The starting design was an 84-residue minibinder modelled against the endoribonuclease YbeY.

Target sequence: MRVEIDDTQSAVPVDGHVISAVRMAAEKTVDVTGFGFDVTVDVVLTDDAGIRALNREHRGRDEPTDVLSFPMLEYSRPLAPSYTEADSDGEGGLLLGSIAVSLERVGRQAGEYGHGFERELGFAVVHGMLHLLGYGHDTPDGEREMFGLQESVLGSMGLGRR

Starting binder sequence: MNPFTEIKQEEDVVIARIPREAFERIVKENGSKLHIMLKLLKLLDEHPDVKDDSHIAVIYTDEDGKEKAIKFRHRSKENRAKAR

Backbone model:
């Protein structure tokens, strides 16, 4: 698995701990779900202004959010991609797509929810990854499954609710 | 502003070409290759002939003169981005 991380913001200091948390959250999501392909994912670290612009331009919502995902693959069901050579990463794996994360928004939410920055960051990245793997929360069953996976992945990172 | 020298649909793939200098500038100024994708998606949203769910390849030349590609999808706006 390849995790490409680009920091495009200065609102939150980014050190090795932040980078490691993002990489581990992405890697553990693939591991816990048992996704059967090698993959590449792009993660862009931004701020509220940057993610608000993306949200407005690509979802029609002029407001910040903590995470946006841009899936490459189509799925018949979660974890079951339909793909061609056009989806290849050139390394024998598949391009999952991209995740944009507002570290500024993650920081505010960590404070509001009363848990550490690393857990909130991990949650945002795991949530974005699950969208790239074909999960959604359009139905109650899908929402429950997605939430359970998010907590399972965070737990595997030592970042469980408790 | 359009940094791409060519945008052409070939079957189910949109091929876009970007000069090395423009590619490097966008990556340097924004810190990410993602911004190449985002600029092209914005242009394609206004292009009446591009099909939703097309594969996209952005062709650029690396520092060694070798052609490389960045690949992604032109999803409809309803399906392009997922939020929390």
């Amino acid at each position: 698995m390849r995790v490409e991380i680009d920091d495009t913001q200065s609102a939150v200091p980014v050190d090795g701990h932040v980078i490691s948390a993002v990489r581990m959250a992405a890697e553990k999501t693939v591991d816990v779900t048992g996704f059967g392909f090698d993959v590449t994912v792009d993660v862009v670290l931004t701020d509220d202004a940057g993610i608000r612009a993306l949200n407005r331009e690509h979802r029609g919502r002029d407001e910040p959010t903590d995470v946006l995902s841009f899936p490459m693959l189509e799925y018949s069901r979660p974890l079951a991609p339909s793909y061609t050579e056009a989806d290849s990463d050139g390394e024998g794996g598949l391009l999952l797509g991209s995740i944009a994360v507002s570290l500024e928004r993650v920081g505010r939410q960590a404070g509001e929810y009363g848990h550490g920055f690393e857990r909130e960051l991990g949650f945002a990245v795991v949530h974005g990854m699950l969208h790239l793997l074909g999960y959604g929360h359009d139905t109650p069953d899908g929402e429950r499954e997605m939430f359970g996976l998010q907590e399972s992945v965070l737990g595997s990172m030592g970042l469980g609710r408790r | 502003m359009n940094p791409f020298t060519e945008i052409k649909q070939e079957e189910d793939v949109v091929i876009a070409r970007i000069p090395r200098e423009a590619f490097e500038r966008i990556v340097k100024e924004n810190g990410s290759k993602l911004h190449i994708m985002l600029k092209l998606l914005k242009l394609l949203d206004e292009h009446p002939d591009v099909k939703d769910d097309s594969h996209i390849a952005v062709i650029y030349t690396d520092e060694d003169g070798k052609e490389k590609a960045i690949k992604f999808r032109h999803r409809s706006k309803e399906n392009r981005a997922k939020a929390r």

The binder's second helix laid L34, M37 and L38 against a largely apolar patch formed by target V44, L54, H58 and F70. From its strands, H55 reached target D87 and R73 paired with target E74. Its tail, R80 to R84, ran past target S69 and ended in salt bridges to target D66 and E120. All structures and binding effects described here were computed, and experiments might show otherwise.

Each mutant was made from, and compared with, the best design up to that point, termed the reference. Residues belong to the binder unless assigned to the target.

## Mutant 1: R73->K and A83->N

Together, R73->K and A83->N reduced predicted binding. K73 still contacted target M72 but formed its salt bridge with target D87 instead of E74. N83 kept the backbone hydrogen bond to target H131 while losing alanine's packing against target R59. Either edit could have been responsible.

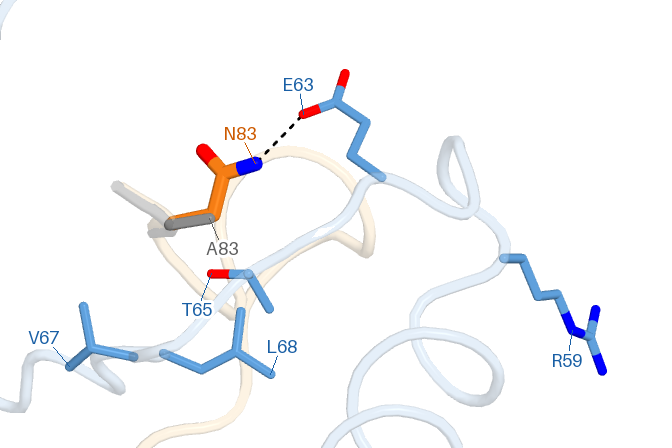
A83->N beside target R59, E63, T65, V67 and L68, with the old side chain gray, the new one orange and target residues blue. Only one of the repeated predictions is pictured each time, with dashes for its possible hydrogen bonds; some don't hold up in repeat predictions, and the text doesn't count them.

## Mutant 2: M37->L

The predicted change for M37->L was an increase in binding. The side chain moved from target F70 to M72, while L34 gained contact with target F70 and S98. The shorter leucine may have let the helix settle better against this patch. This mutant became the reference.

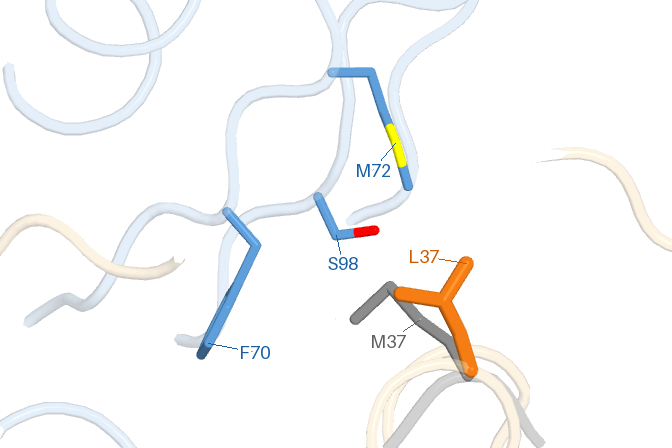
M37->L with target F70, M72 and S98.

## Mutant 3: N79->S

The modelled grip of the N79->S mutant was about as tight as before. Both small polar residues only grazed target P71, so there was probably little to gain or lose. The edit was not retained.

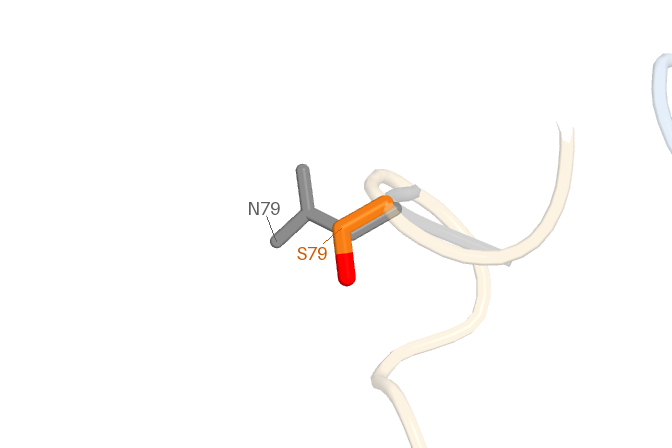
N79->S, with no target residue near enough to draw.

## Mutant 4: D45->E, D53->G and R75->L

Predicted affinity rose following D45->E, D53->G and R75->L. Glycine removed a negative charge near target E74, plausibly easing repulsion. L75 packed against target P71, replacing arginine's hydrogen bonds to the backbone of target P71 and L73. Position 45 made no lasting contact in either form. The contributions were not separated, and all three edits entered the reference.

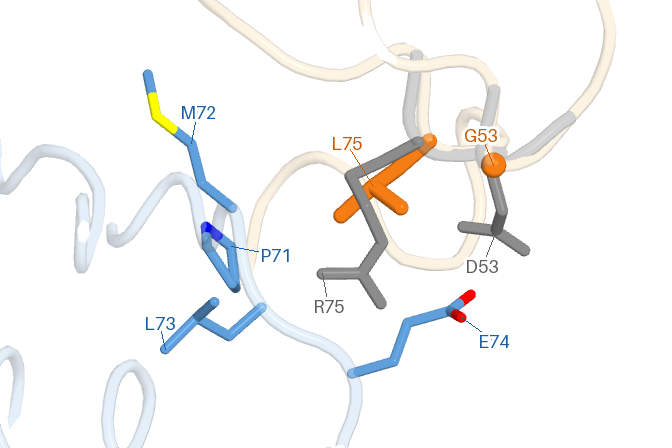
R75->L and D53->G near target P71, M72, L73 and E74.

## Mutant 5: L34->V, A81->D and A83->M

Combining L34->V, A81->D and A83->M greatly reduced predicted binding, and the binder shifted. V34 lost leucine's contacts with target D42 and S98, D81 gave up packing against target R59 and F70, and M83 lay against target P71 without alanine's backbone bonds to target H131 and H137. Larger residues may have unseated the tail, although valine could also have contributed.

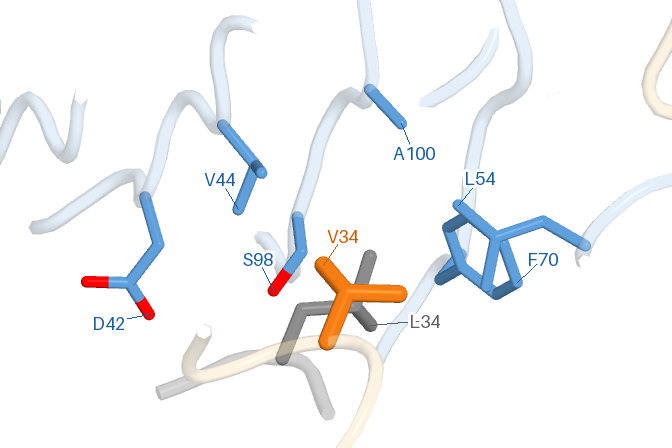
L34->V among target D42, V44, L54, F70, S98 and A100.

## Mutant 6: S32->D and L37->P

For S32->D with L37->P, the computed result was a large loss of binding, and the binder could not be placed reliably. S32 had rested against target D6 and V44, while L37 only brushed target M72. Aspartate may have been repelled by target D6, and proline, which lacks a backbone hydrogen-bond donor, may have disrupted the helix.

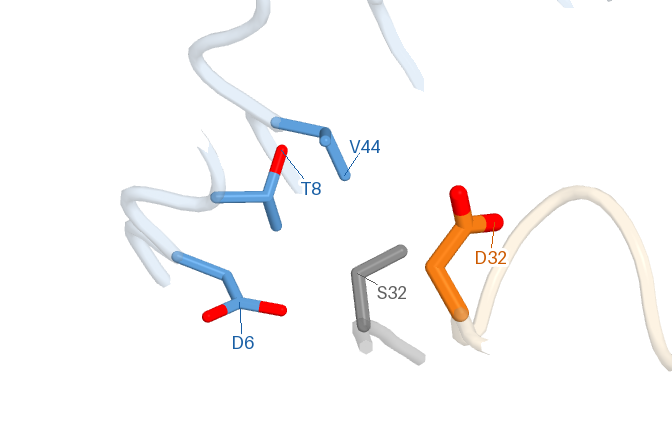
S32->D beside target D6, T8 and V44.

## Mutant 7: L37->R

The L37->R mutant was predicted to hold the target more loosely. Arginine made more contacts than leucine, packing against target F70 and M72 and hydrogen bonding to target S98 and the F70 backbone. However, K33 lost its hold on target E4, D6 and D42, which may have outweighed those gains.

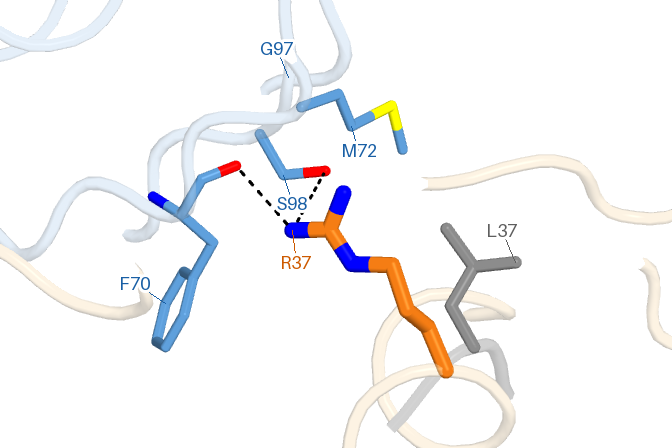
L37->R with target F70, M72, G97 and S98.

## Mutant 8: K82->R

Predicted affinity fell sharply following K82->R, leaving no dependable binding arrangement. Lysine had packed against target P71 and H131 while its backbone paired with that of target S69. Since charge was conserved, the shape or hydrogen-bonding demands of the guanidinium group were a likelier cause.

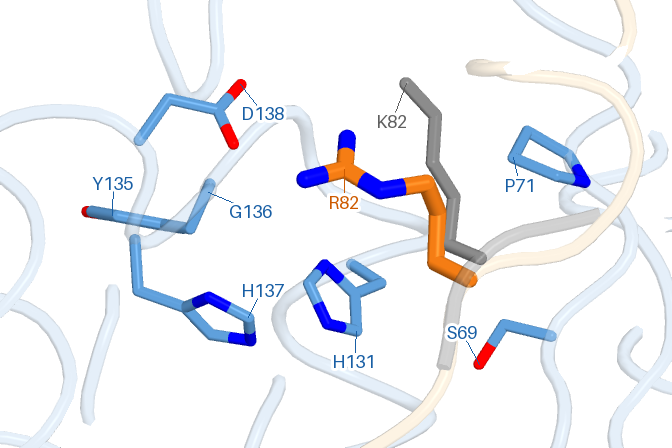
K82->R near target S69, P71, H131 and Y135 to D138.

## Mutant 9: H55->E and A81->S

The effect of H55->E with A81->S was to weaken predicted binding severely, and the binder's position became uncertain. H55 had hydrogen bonded to target D87, which would be expected to repel glutamate. A81 had packed against target R59 and F70, where a hydroxyl might fit poorly. Neither edit was tested alone.

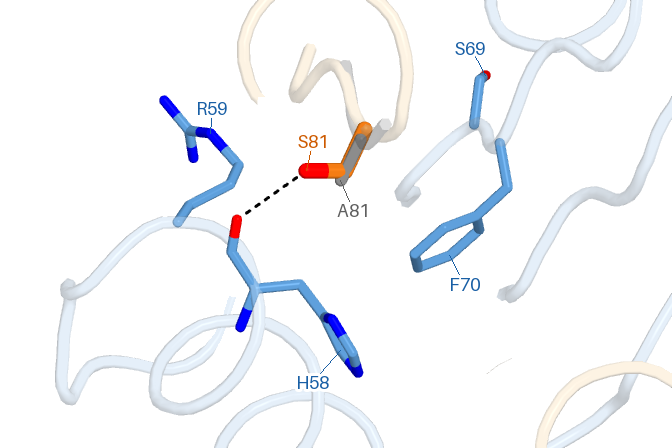
A81->S beside target H58, R59, S69 and F70.

## Mutant 10: R73->E and R84->T

The modelled change for R73->E with R84->T was a steep decrease in binding, without a convincing complex. R73 had formed salt bridges with target E74 and D87, and R84 with target D66 and E120. Reversing one charge and removing the other presumably sacrificed these attractions, along with R84's packing against target F123 and H127.

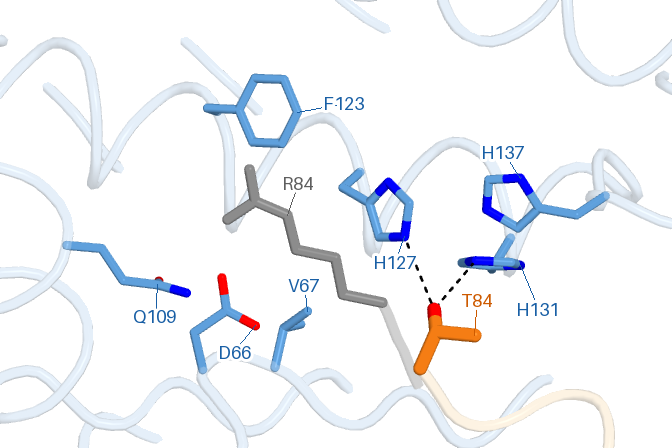
R84->T among target D66, V67, Q109, F123, H127, H131 and H137.

## Mutant 11: L38->Q and R80->Q

With L38->Q and R80->Q, the predicted grip was far looser, and no trustworthy placement emerged. Both original residues had leaned on target H58, and L38 also on target F70. Glutamine, more polar than leucine and shorter than arginine, may have covered these rings poorly.

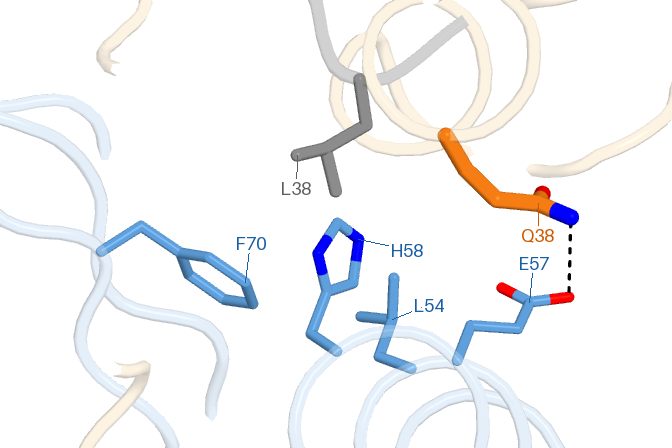
L38->Q with target L54, E57, H58 and F70.

## Mutant 12: L34->T and R80->K

Computed affinity dropped greatly following L34->T and R80->K, and the bound geometry was unresolved. Small, polar threonine may have underfilled leucine's site against target V44, F70 and S98. Lysine kept the charge but lacked arginine's flat end group, possibly useful against target H58.

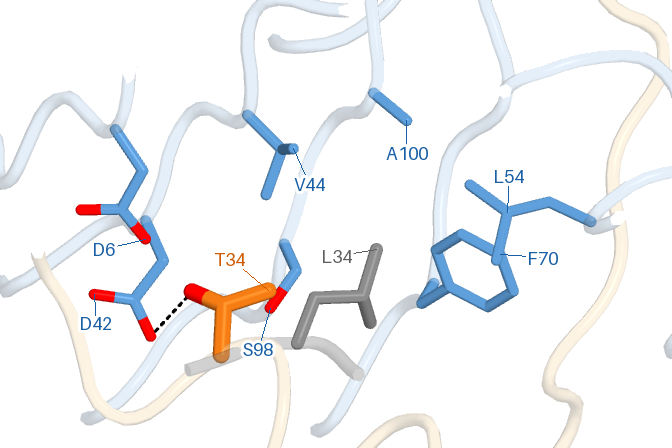
L34->T among target D6, D42, V44, L54, F70, S98 and A100.

## Mutant 13: L75->K and K82->Y

Together, L75->K and K82->Y boosted predicted binding. K75 traded packing against target P71 for M72 and hydrogen bonded to the backbone of target L73. Y82 preserved lysine's contacts with target S69, P71 and H131, suggesting that this site did not need a positive charge. R80 also gained a hydrogen bond to target H58. Both edits entered the reference, with neither isolated as the cause.

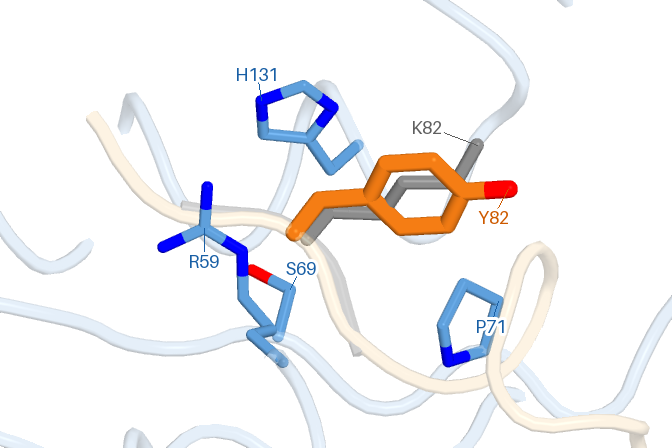
K82->Y beside target R59, S69, P71 and H131.

## Mutant 14: K77->G

For K77->G, essentially no change in binding was predicted. A hydrogen bond to the backbone of target E57 disappeared, and K75 replaced R73 as the salt-bridge partner of target E74. The lost bond was apparently dispensable or compensated. The reference kept K77.

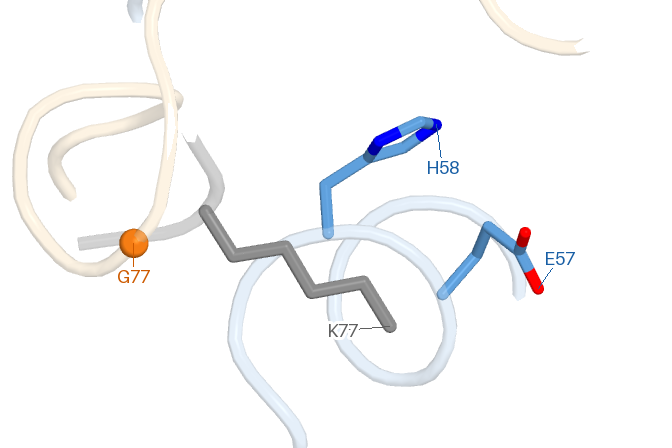
K77->G near target E57 and H58.

## Mutant 15: D12->H and A83->Y

The mutant carrying D12->H and A83->Y had a much looser modelled grip and no reliable orientation. D12 had only skimmed target T84, whereas A83 had packed against target R59 and bonded through its backbone to target H137. Crowding by tyrosine seemed the likelier explanation, though H12 could not be excluded.

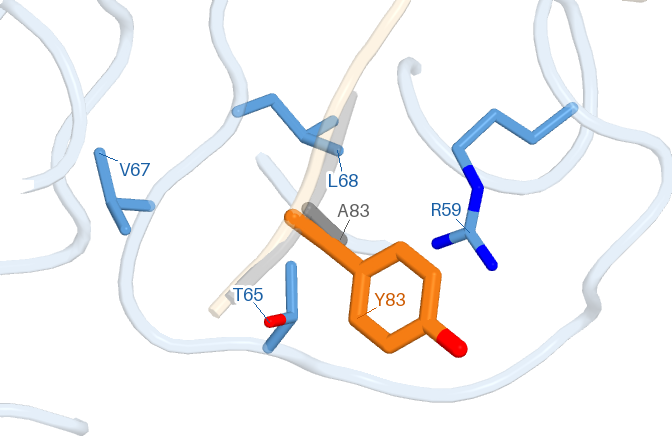
A83->Y with target R59, T65, V67 and L68.

## Mutant 16: L34->W

Predicted affinity decreased sharply following L34->W. Tryptophan kept leucine's packing partners and added target L54 and A100, but S32 lost contact with target D6 and V44, and K33 its salt bridge to target E4. The bulky ring may have pushed the start of the helix away.

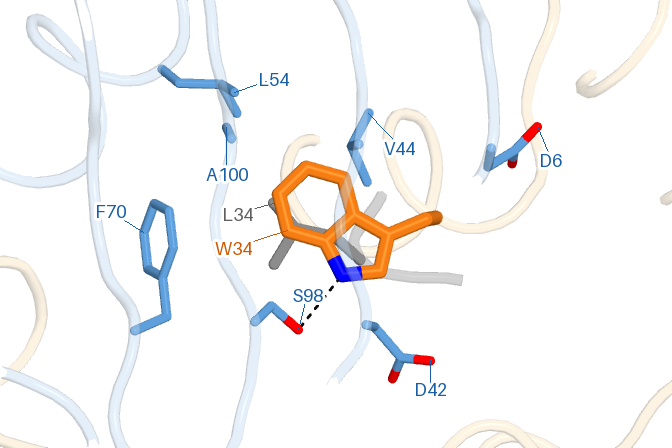
L34->W among target D6, D42, V44, L54, F70, S98 and A100.

## Mutant 17: N2->K, D49->G and R80->A

The combination of N2->K, D49->G and R80->A reduced predicted binding. Positions 2 and 49 had no persistent target contact before or after. A80 lost arginine's hydrogen bond to target H58 and its packing against target H58 and F70, a plausible cause that was not tested separately.

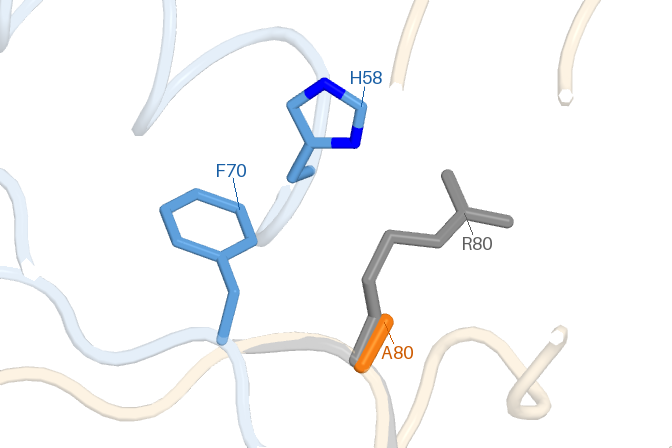
R80->A beside target H58 and F70.

## The resulting design

The best design overall was mutant 13, predicted to bind far better than the start. It differed by M37->L, D45->E, D53->G, R75->K (by way of leucine) and K82->Y.

Final binder sequence: MNPFTEIKQEEDVVIARIPREAFERIVKENGSKLHILLKLLKLLEEHPDVKDGSHIAVIYTDEDGKEKAIKFRHKSKENRAYAR

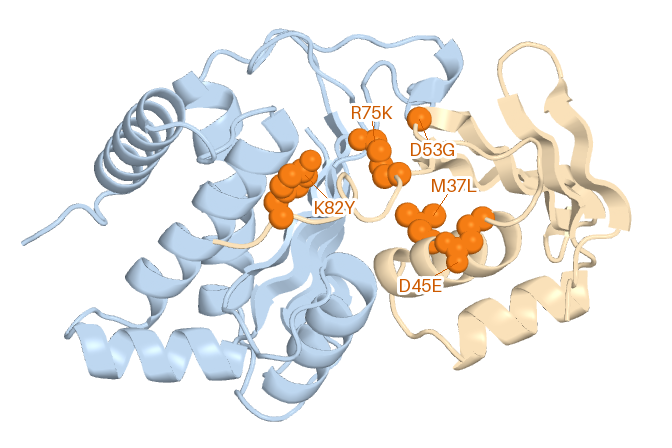
The final complex, with the target pale blue, the binder pale orange and side chains that differ from the start as orange spheres.

On the helix, the predictions favored leucine at 34, 37 and 38, around target V44, H58, F70 and M72, with S32 and K33 seated near target E4 and D6. Tryptophan at 34 and arginine at 37 were disfavored despite their added contacts. Facing target E74 and D87, the predictions favored H55, R73 and an uncharged residue at 53, although this evidence came from combined edits.

In the tail, they favored R80 against target H58, alanines at 81 and 83, tyrosine or lysine at 82 with its backbone paired to target S69, and R84 bridging target D66 and E120. They argued against arginine at 82 and, less directly, against larger residues at 81 or 83, proline within the helix, and new acidic side chains facing the target's own.